The target was ADP-ribose pyrophosphatase from Bacillaceae.

Target sequence: MVVNEEGDILLVKNPNRGWEFPGGYVDKEETLQHAATREVREESGIEIQVTDLVGVEQISSKRLNVFVFKGRPISGELSLSNETWDVGYFTRGESLSKIKLERYKERLLRCMDEQNTPFLLES

Starting nanobody, numbered sequentially along the chain: QVQLQESGGGLVQAGGSLRLSCAVSGITSNKYLVYWYRQAPGKQRELVAIIWSNGSTYYADSAKGRFTISRDNTKNTVYLQMDNLKPEDTAVYYCNALTGTGSYWGQGTQVTVSS

Modelled complex:
Amino acid sequence: MVVNEEGDILLVKNPNRGWEFPGGYVDKEETLQHAATREVREESGIEIQVTDLVGVEQISSKRLNVFVFKGRPISGELSLSNETWDVGYFTRGESLSKIKLERYKERLLRCMDEQNTPFLLES
Amino acid sequence: QVQLQESGGGLVQAGGSLRLSCAVSGITSNKYLVYWYRQAPGKQRELVAIIWSNGSTYYADSAKGRFTISRDNTKNTVYLQMDNLKPEDTAVYYCNALTGTGSYWGQGTQVTVSS
Repeated sequence: MVVNEEGDILLVKNPNRGWEFPGGYVDKEETLQHAATREVREESGIEIQVTDLVGVEQISSKRLNVFVFKGRPISGELSLSNETWDVGYFTRGESLSKIKLERYKERLLRCMDEQNTPFLLES
Repeated sequence: QVQLQESGGGLVQAGGSLRLSCAVSGITSNKYLVYWYRQAPGKQRELVAIIWSNGSTYYADSAKGRFTISRDNTKNTVYLQMDNLKPEDTAVYYCNALTGTGSYWGQGTQVTVSS
């Protein structure tokens, strides 16, 4: 979750999943934080500083672990990638309206509940 | 195990008020957030209000200025005070609690606002 000084949230629009946090798979021999920073840059044009691990989501049926970080923008300008159709900063309310997939909406809600982070969801 | 029970729904005249309650049982801390959503017949469900663990709140535009969400951590209960009710507020109202380890739903309570 990338949050700017205004408290607005960076979202990217995937053609199939809709609006979501920027992110992707960890490459071979890549660290988790490097993958998060790289994916944000590739999908949005924004360089970030990772500040916190805010949660882990296990999806055992897919053999997938999702690591959710918080970061702040440090440089760059919003730009599209081949994988993203739109990008922007949105208020908390706009973000809750734009995110359609329930799991992604609940991820946002948990990330904003700072007293209850880091979260661990096992499924 | 965590369970949610909504109450306080019913029939009310336009301009009236109702207070919904969401009682959270089976939890030993206040480390959870609660949101209310509503679903009218033939419509998609709609977010109404959120209260986070620290007491901060969010209101959808349809609720802003008329509805107030609050929590009593000593009773593990979240309230939705609904004032100046309109016929368009008629729906089933659901509470949902998110913890760091799970998601839990209530069964819903019917609110009907007559003109």

Every effect reported here rests on a model's assessment of a predicted interface, so structures and outcomes alike were computed rather than measured.

## Variant 1: G100K

After G100K, the binder was predicted to bind far more loosely than the starting design. Gly100, in the binder's CDR3, had formed a backbone-to-backbone hydrogen bond with the target's Leu120. With lysine there, the binder could not be placed reliably on the target, which left no new contacts to explain the loss. The starting design remained the incumbent, the best design so far.

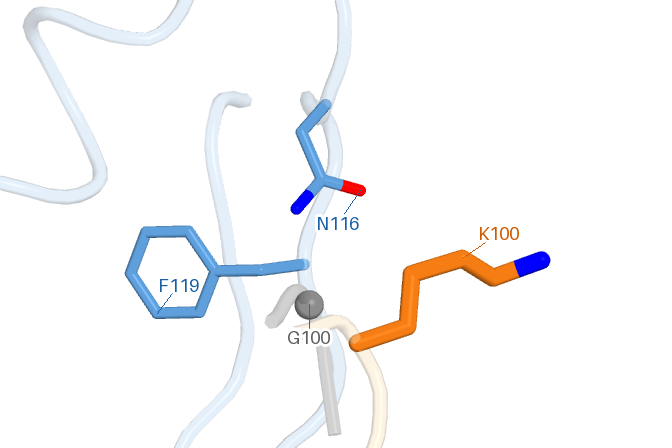
G100K laid onto the earlier design's pose, with the old side chain in gray, the new one in orange and the target's Asn116 and Phe119 in blue. Throughout, dashed lines are the polar contacts of just the one model drawn; only those that persist from model to model count as bonds in the text.

## Variant 2: N96D

The N96D substitution sharply decreased the binder's predicted affinity. Asn96 of CDR3 had only grazed the target's Glu106, and the aspartate variant gave no dependable binding geometry. Aspartate is about the size of asparagine but negatively charged, so repulsion from that glutamate was a plausible cause. The substitution was dropped.

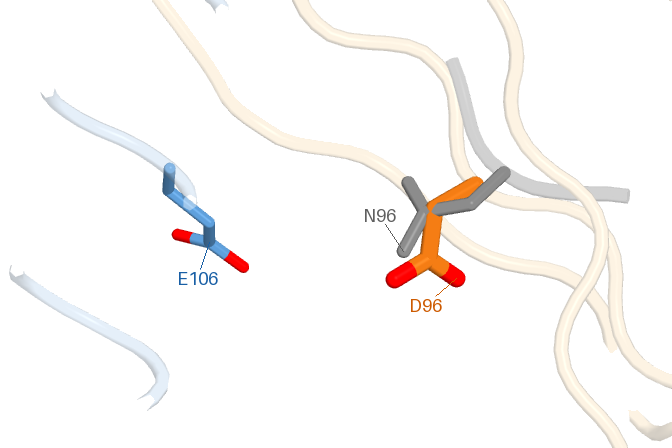
N96D beside the target's Glu106.

## Variant 3: G102H

The G102H variant was compared with the incumbent, and its predicted binding was judged better. His102 in CDR3 kept the backbone hydrogen bond that glycine had made to the target's Arg110, while the neighbouring binder residue Ser103 gained a hydrogen bond to the same arginine. Histidine allows the backbone less freedom than glycine and may have steadied the loop. G102H was carried forward.

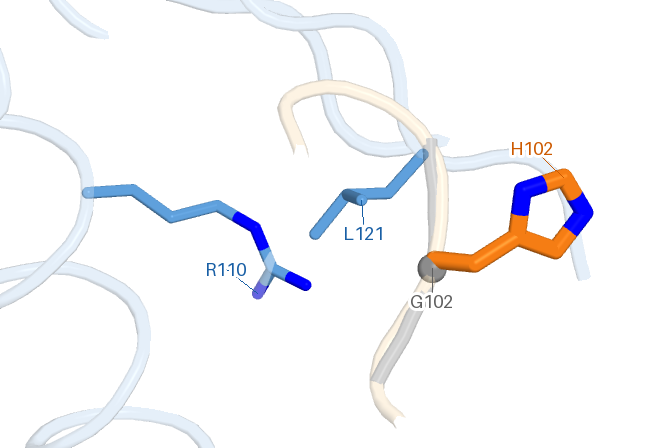
G102H with the target's Arg110 and Leu121.

## Variant 4: G100K with His102 in place

On this new incumbent, G100K gave tighter predicted binding. Lys100 preserved the backbone hydrogen bond with the target's Leu120 and added packing against Asn116 and Phe119, the kind of contact that lysine's long hydrocarbon stem can supply. Elsewhere, the binder's Tyr35 gained a hydrogen bond to the target's Glu106, and its Ile50 settled against the target's Leu96.

The same substitution had fared very badly without His102, so its effect depended on the surrounding loop. The incumbent now carried G102H+G100K.

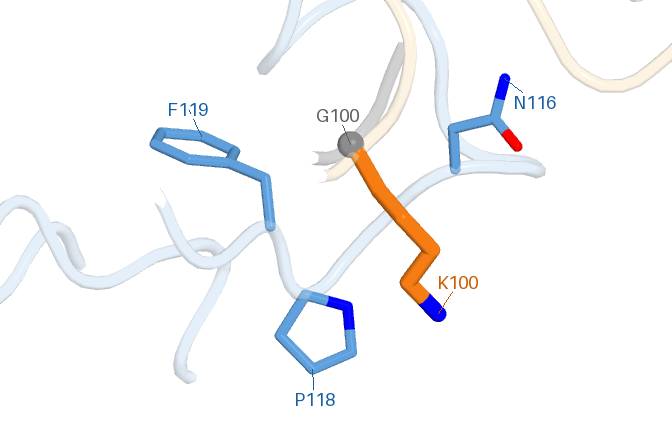
G100K with the target's Asn116, Pro118 and Phe119.

## Variant 5: L98I

According to the prediction, L98I made the binder far worse at holding the target. Leu98 in CDR3 had rested against Glu106, Leu109 and Arg110 on a target helix, whereas the variant had no trustworthy placement. Isoleucine is similarly hydrophobic but branches closer to the backbone, which may have disturbed the loop's shape. Leucine stayed.

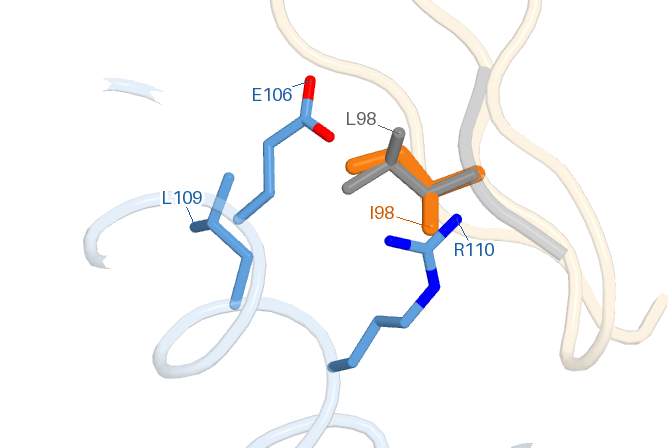
L98I laid onto the earlier design's pose, with the target's Glu106, Leu109 and Arg110.

## Variant 6: W52L

After W52L, the binder was expected to bind about as before. Trp52 in CDR2 had packed against the target's Met112 and Asp113 and donated a hydrogen bond to the backbone of Leu109. Leucine kept the packing without that bond.

Meanwhile, the binder's Ser53 gained a hydrogen bond to the target's Gln115, and its Tyr58 shifted from the target's Gly93 and Leu96 to Arg92 and Met112. These adjustments may have offset the loss. The incumbent was retained.

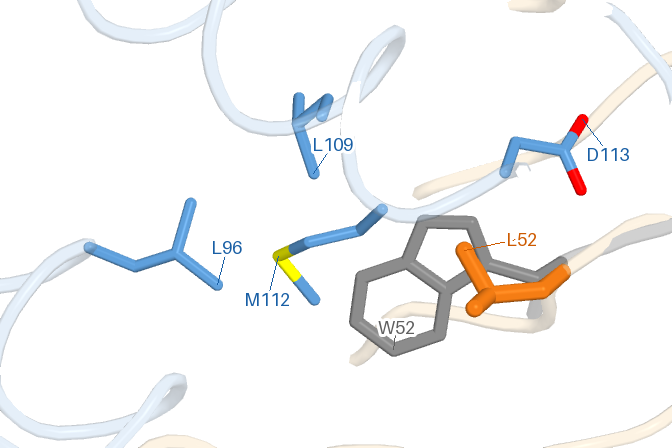
W52L among the target's Leu96, Leu109, Met112 and Asp113.

## Variant 7: S53Y

Within CDR2, S53Y greatly lowered the computed affinity. Ser53 had hydrogen-bonded to the target's Asp113 through both backbone and side chain, bonded to Asn116 and lain against Gln115. No convincing complex emerged with tyrosine. Its hydroxyl sits at the far end of a bulky ring and probably could not stand in for serine's at such close quarters. Ser53 was kept.

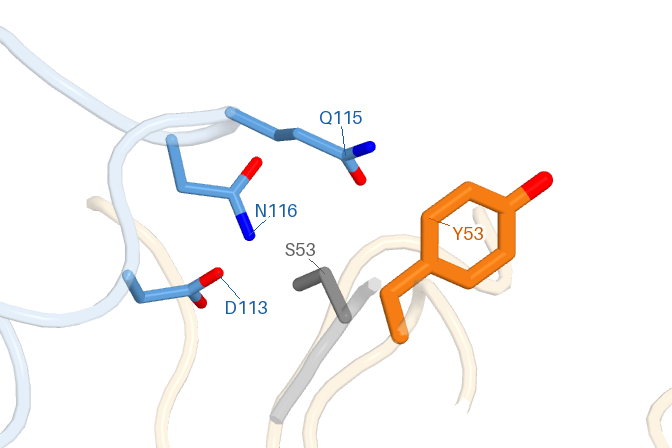
S53Y with the target's Asp113, Gln115 and Asn116.

## Variant 8: N54G

Set against the incumbent, the N54G variant was judged far worse in modelled binding and was discarded. Asn54 in CDR2 had made only glancing contact with the target's Asp113 and Gln115, and the variant's position on the target was uncertain. Such slight contacts did not explain so large a loss, although glycine may have made the loop too flexible.

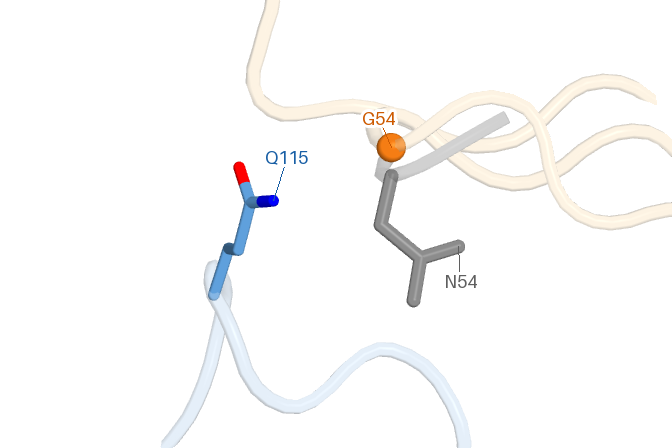
N54G laid onto the earlier design's pose, near the target's Gln115.

## Variant 9: Y58R

As for Y58R, the binder was predicted to hold the target much more loosely. Tyr58 in CDR2 had lain against the target's Gly93 and Leu96, and no reliable arrangement was found with arginine. The substitution removed an aromatic ring and introduced a positive charge near the target's Arg92, so repulsion between like charges was a reasonable inference. The incumbent stood.

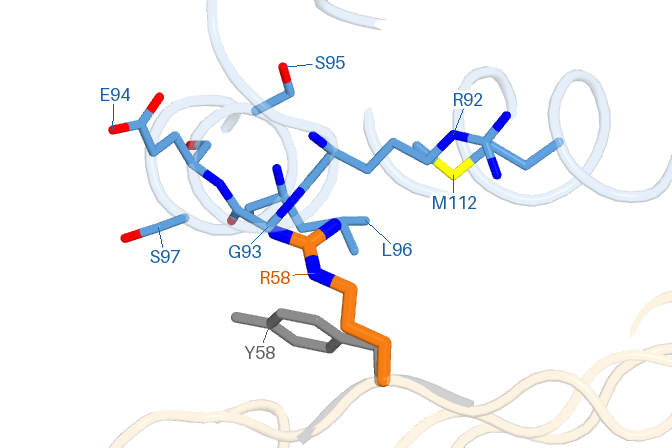
Y58R laid onto the earlier design's pose, with target residues including Arg92, Gly93, Leu96 and Met112.

## Variant 10: L98N

The prediction indicated that L98N left the binder far less able to hold the target. Leucine's packing against the target's Glu106, Leu109 and Arg110 gave way to a complex too uncertain to interpret. Asparagine is close to leucine in size, but its polar amide may have lacked suitable hydrogen-bond partners here. It was not adopted.

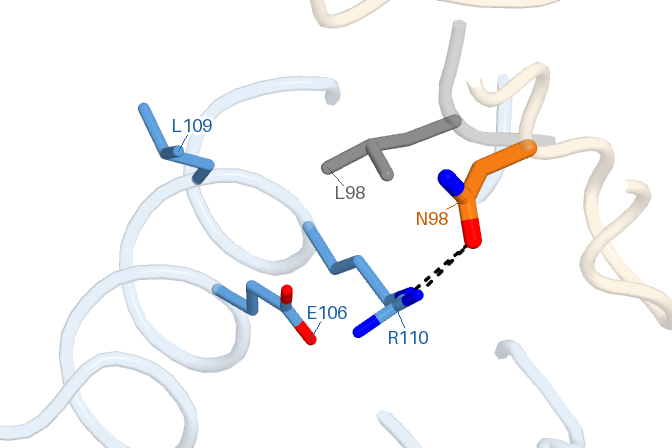
L98N with the target's Glu106, Leu109 and Arg110.

## Variant 11: Y58E

After Y58E, the binder was predicted to bind more tightly. Glu58 exchanged tyrosine's packing against the target's Gly93 and Leu96 for a salt bridge with Arg92. Together with the poor result for arginine, this suggested that charge mattered at this position.

The binder's framework residue Trp105 also gained a hydrogen bond to the target's Glu106, while its Tyr35 lost one. The binder's Ile50 left the target's Leu96, and its Trp52 lost the bond to the target's Leu109 backbone. The exchange was favorable overall, and the incumbent became G102H+G100K+Y58E.

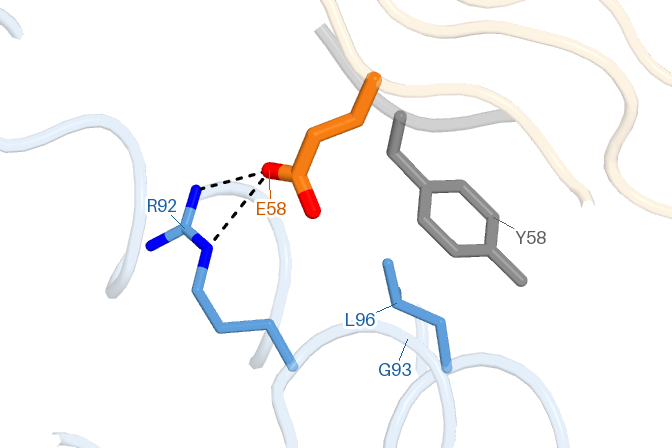
Y58E with the target's Arg92, Gly93 and Leu96.

## Variant 12: S53G

The S53G substitution decreased the modelled affinity. Serine's backbone and side-chain hydrogen bonds to the target's Asp113 disappeared, and glycine merely brushed Gln115. Since both enlarging and removing the side chain had hurt, the site appeared to suit a small hydrogen-bonding residue. Serine remained.

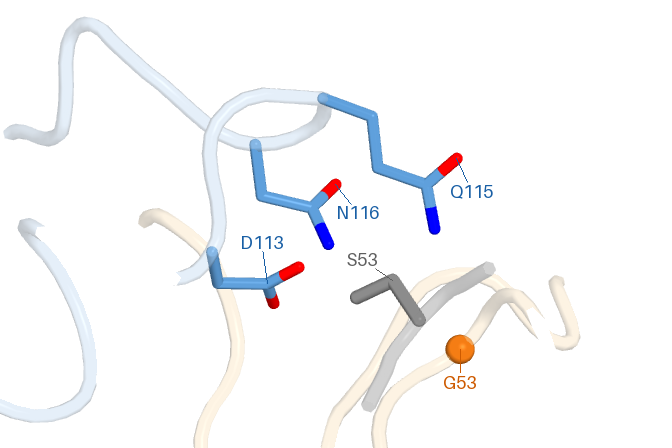
S53G with the target's Asp113, Gln115 and Asn116.

## Variant 13: L98G

When the L98G variant was weighed against the incumbent, its predicted binding was about equivalent. Glycine gave up leucine's packing against the target's Glu106, Leu109 and Arg110, and only skimmed Arg110, Asp113 and Asn116.

Other binder residues rearranged, perhaps in compensation. Leu33 moved from the target's Leu109 to Arg110, Leu47 moved from the target's Leu96 to Lys105, and Trp52 reached the target's Arg92, although Tyr35 lost a hydrogen bond to the target's Glu102. With no net gain, the incumbent kept Leu98.

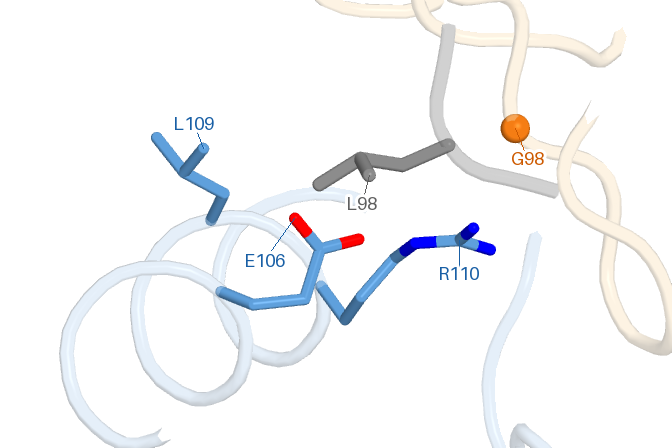
L98G with the target's Glu106, Leu109 and Arg110.

## Variant 14: K100P

With K100P, the binder was computed to bind more loosely. Pro100 kept the backbone hydrogen bond with the target's Leu120 and the packing against Asn116, and even added contact with Phe119. The contacts therefore did not account for the decline. Proline's rigid backbone or the loss of lysine's charge may have contributed. Lys100 was retained.

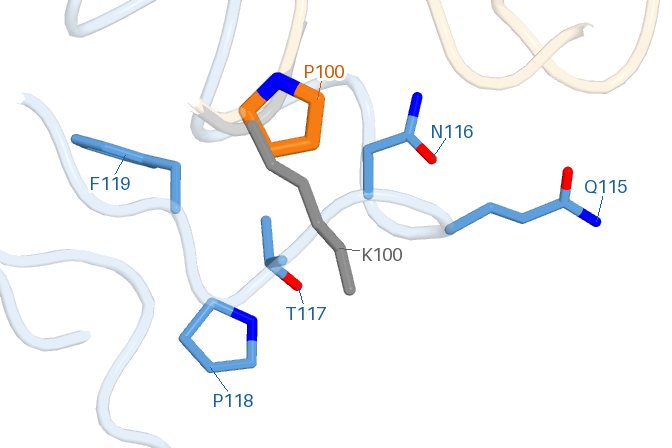
K100P beside the target's loop and strand residues from Gln115 to Phe119.

## Variant 15: L98F

According to the prediction, L98F made the binder neither clearly better nor worse at holding the target. Phenylalanine covered the same target residues as leucine: Glu106, Leu109 and Arg110. However, the binder lost the hydrogen bonds from Tyr35 to the target's Glu102 and from Ser103 and Trp105 to the target's Glu106. The larger ring seemed to fit without offering an advantage, and the incumbent was unchanged.

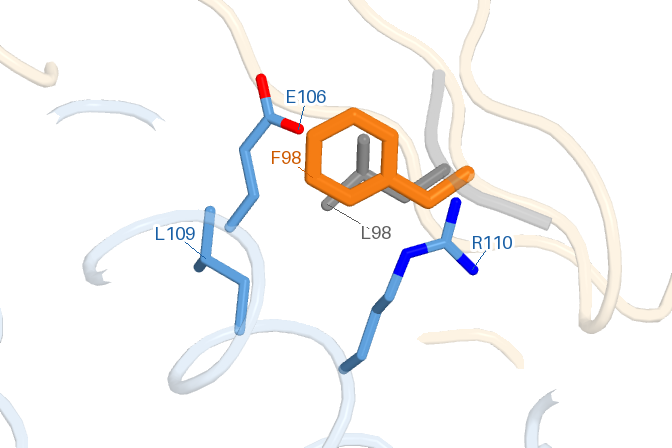
L98F with the target's Glu106, Leu109 and Arg110.

## Variant 16: L98I with Glu58 in place

After L98I on the current incumbent, the binder was expected to bind more loosely. This time the complex could be interpreted, and isoleucine met the target's Glu106, Leu109 and Arg110 as leucine had. The binder's Lys100 gained packing against the target's Phe119, but its Ser103 and Trp105 lost hydrogen bonds to the target's Arg110 and Glu106, respectively.

Because glycine and phenylalanine had been tolerated on this background, branching near the backbone was a likelier problem than size. Leucine again stayed.

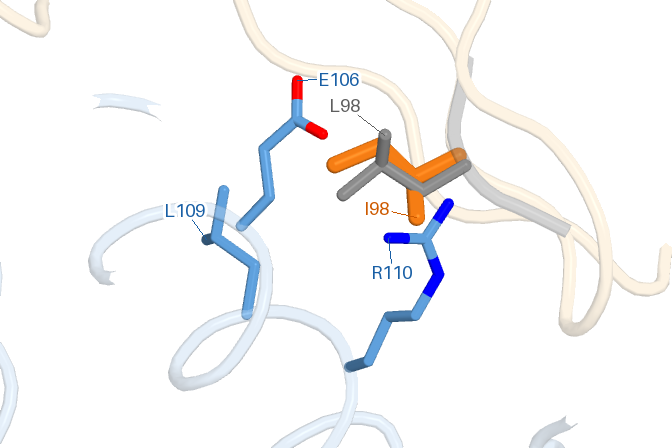
L98I with the target's Glu106, Leu109 and Arg110.

## Variant 17: W52Y

The W52Y substitution left the predicted affinity essentially unaltered and was not carried forward. Tyrosine kept tryptophan's contacts with the target's Met112 and Asp113, but not Leu109. The binder's Glu58 and Lys100 gained packing against the target's Arg92 and Phe119, respectively, while its Trp105 lost the hydrogen bond to the target's Glu106. As with leucine earlier, a smaller side chain that still reached Met112 and Asp113 on the target appeared sufficient.

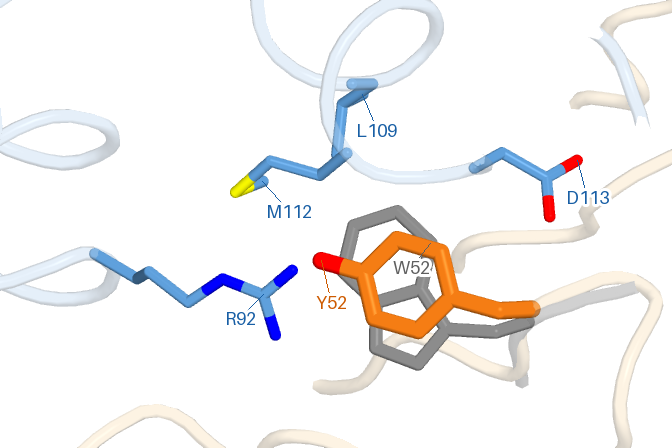
W52Y with the target's Arg92, Leu109, Met112 and Asp113.

## Variant 18: S103F

Compared with the incumbent, the S103F variant was judged far worse in predicted binding. Ser103 in CDR3 had hydrogen-bonded to the target's Glu106 and Arg110, whereas phenylalanine simply leaned against Glu106. A nonpolar ring was probably a poor partner for these charged side chains.

The binder's Leu98 and Trp105 also lost their respective packing and hydrogen bond with that glutamate, and its Tyr35 lost the bond to the target's Glu102. New packing between the binder's Trp52 and the target's Arg92 did not make up the difference, and serine was kept.

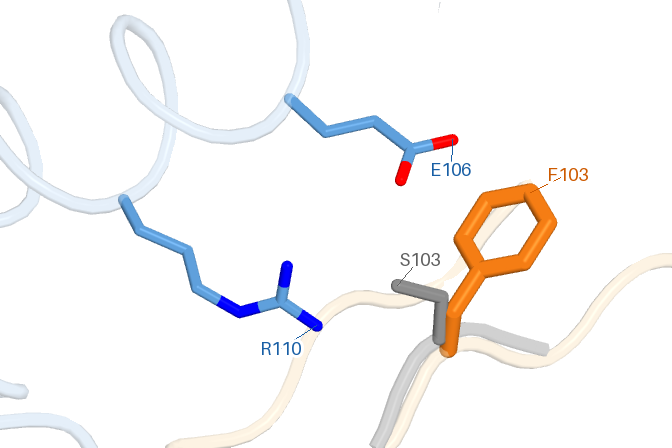
S103F with the target's Glu106 and Arg110.

## The best design and what the predictions favored

The best design overall carried Y58E+G100K+G102H. It was predicted to bind far better than the starting nanobody, with moderate confidence in the modelled interface.

Final sequence: QVQLQESGGGLVQAGGSLRLSCAVSGITSNKYLVYWYRQAPGKQRELVAIIWSNGSTEYADSAKGRFTISRDNTKNTVYLQMDNLKPEDTAVYYCNALTKTHSYWGQGTQVTVSS

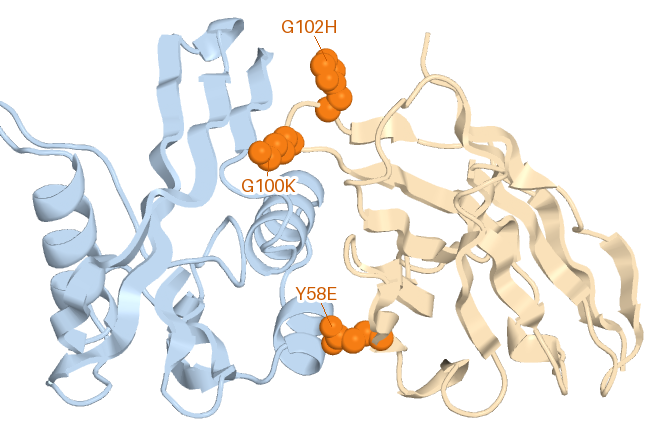
The whole final complex, with the target in pale blue, the binder in pale orange and the side chains of Y58E+G100K+G102H as orange spheres.

The predictions favored a binder that matched the charged residues on the target's helices with opposite charges or hydrogen-bonding groups. In CDR2, that meant an acidic residue at position 58 facing the target's Arg92, and serine at 53 facing its Asp113. In CDR3, it meant serine at 103 bridging the target's Glu106 and Arg110. Histidine at 102 helped, and lysine at 100 helped only once that histidine was present.

Backbone hydrogen bonds tied the binder's Thr99 and His102 to the target's Arg110, its Lys100 to the target's Leu120, and its Lys31 to the target's Asn116. The binder's Tyr35, Arg45 and Trp105 gathered around the target's Glu102, while its Leu33, Tyr35, Trp52 and Leu98 covered the target's Leu109. Some of this packing was adaptable: position 52 accepted leucine or tyrosine, and position 98 accepted glycine or phenylalanine, though none improved predicted binding.

The predictions disfavored tyrosine or glycine at binder position 53, glycine at 54, arginine at 58, aspartate at 96, isoleucine or asparagine at 98, proline at 100 and phenylalanine at 103. Above all, they favored preserving the small polar contacts, complementing nearby charge and judging each substitution in the context of its own loop.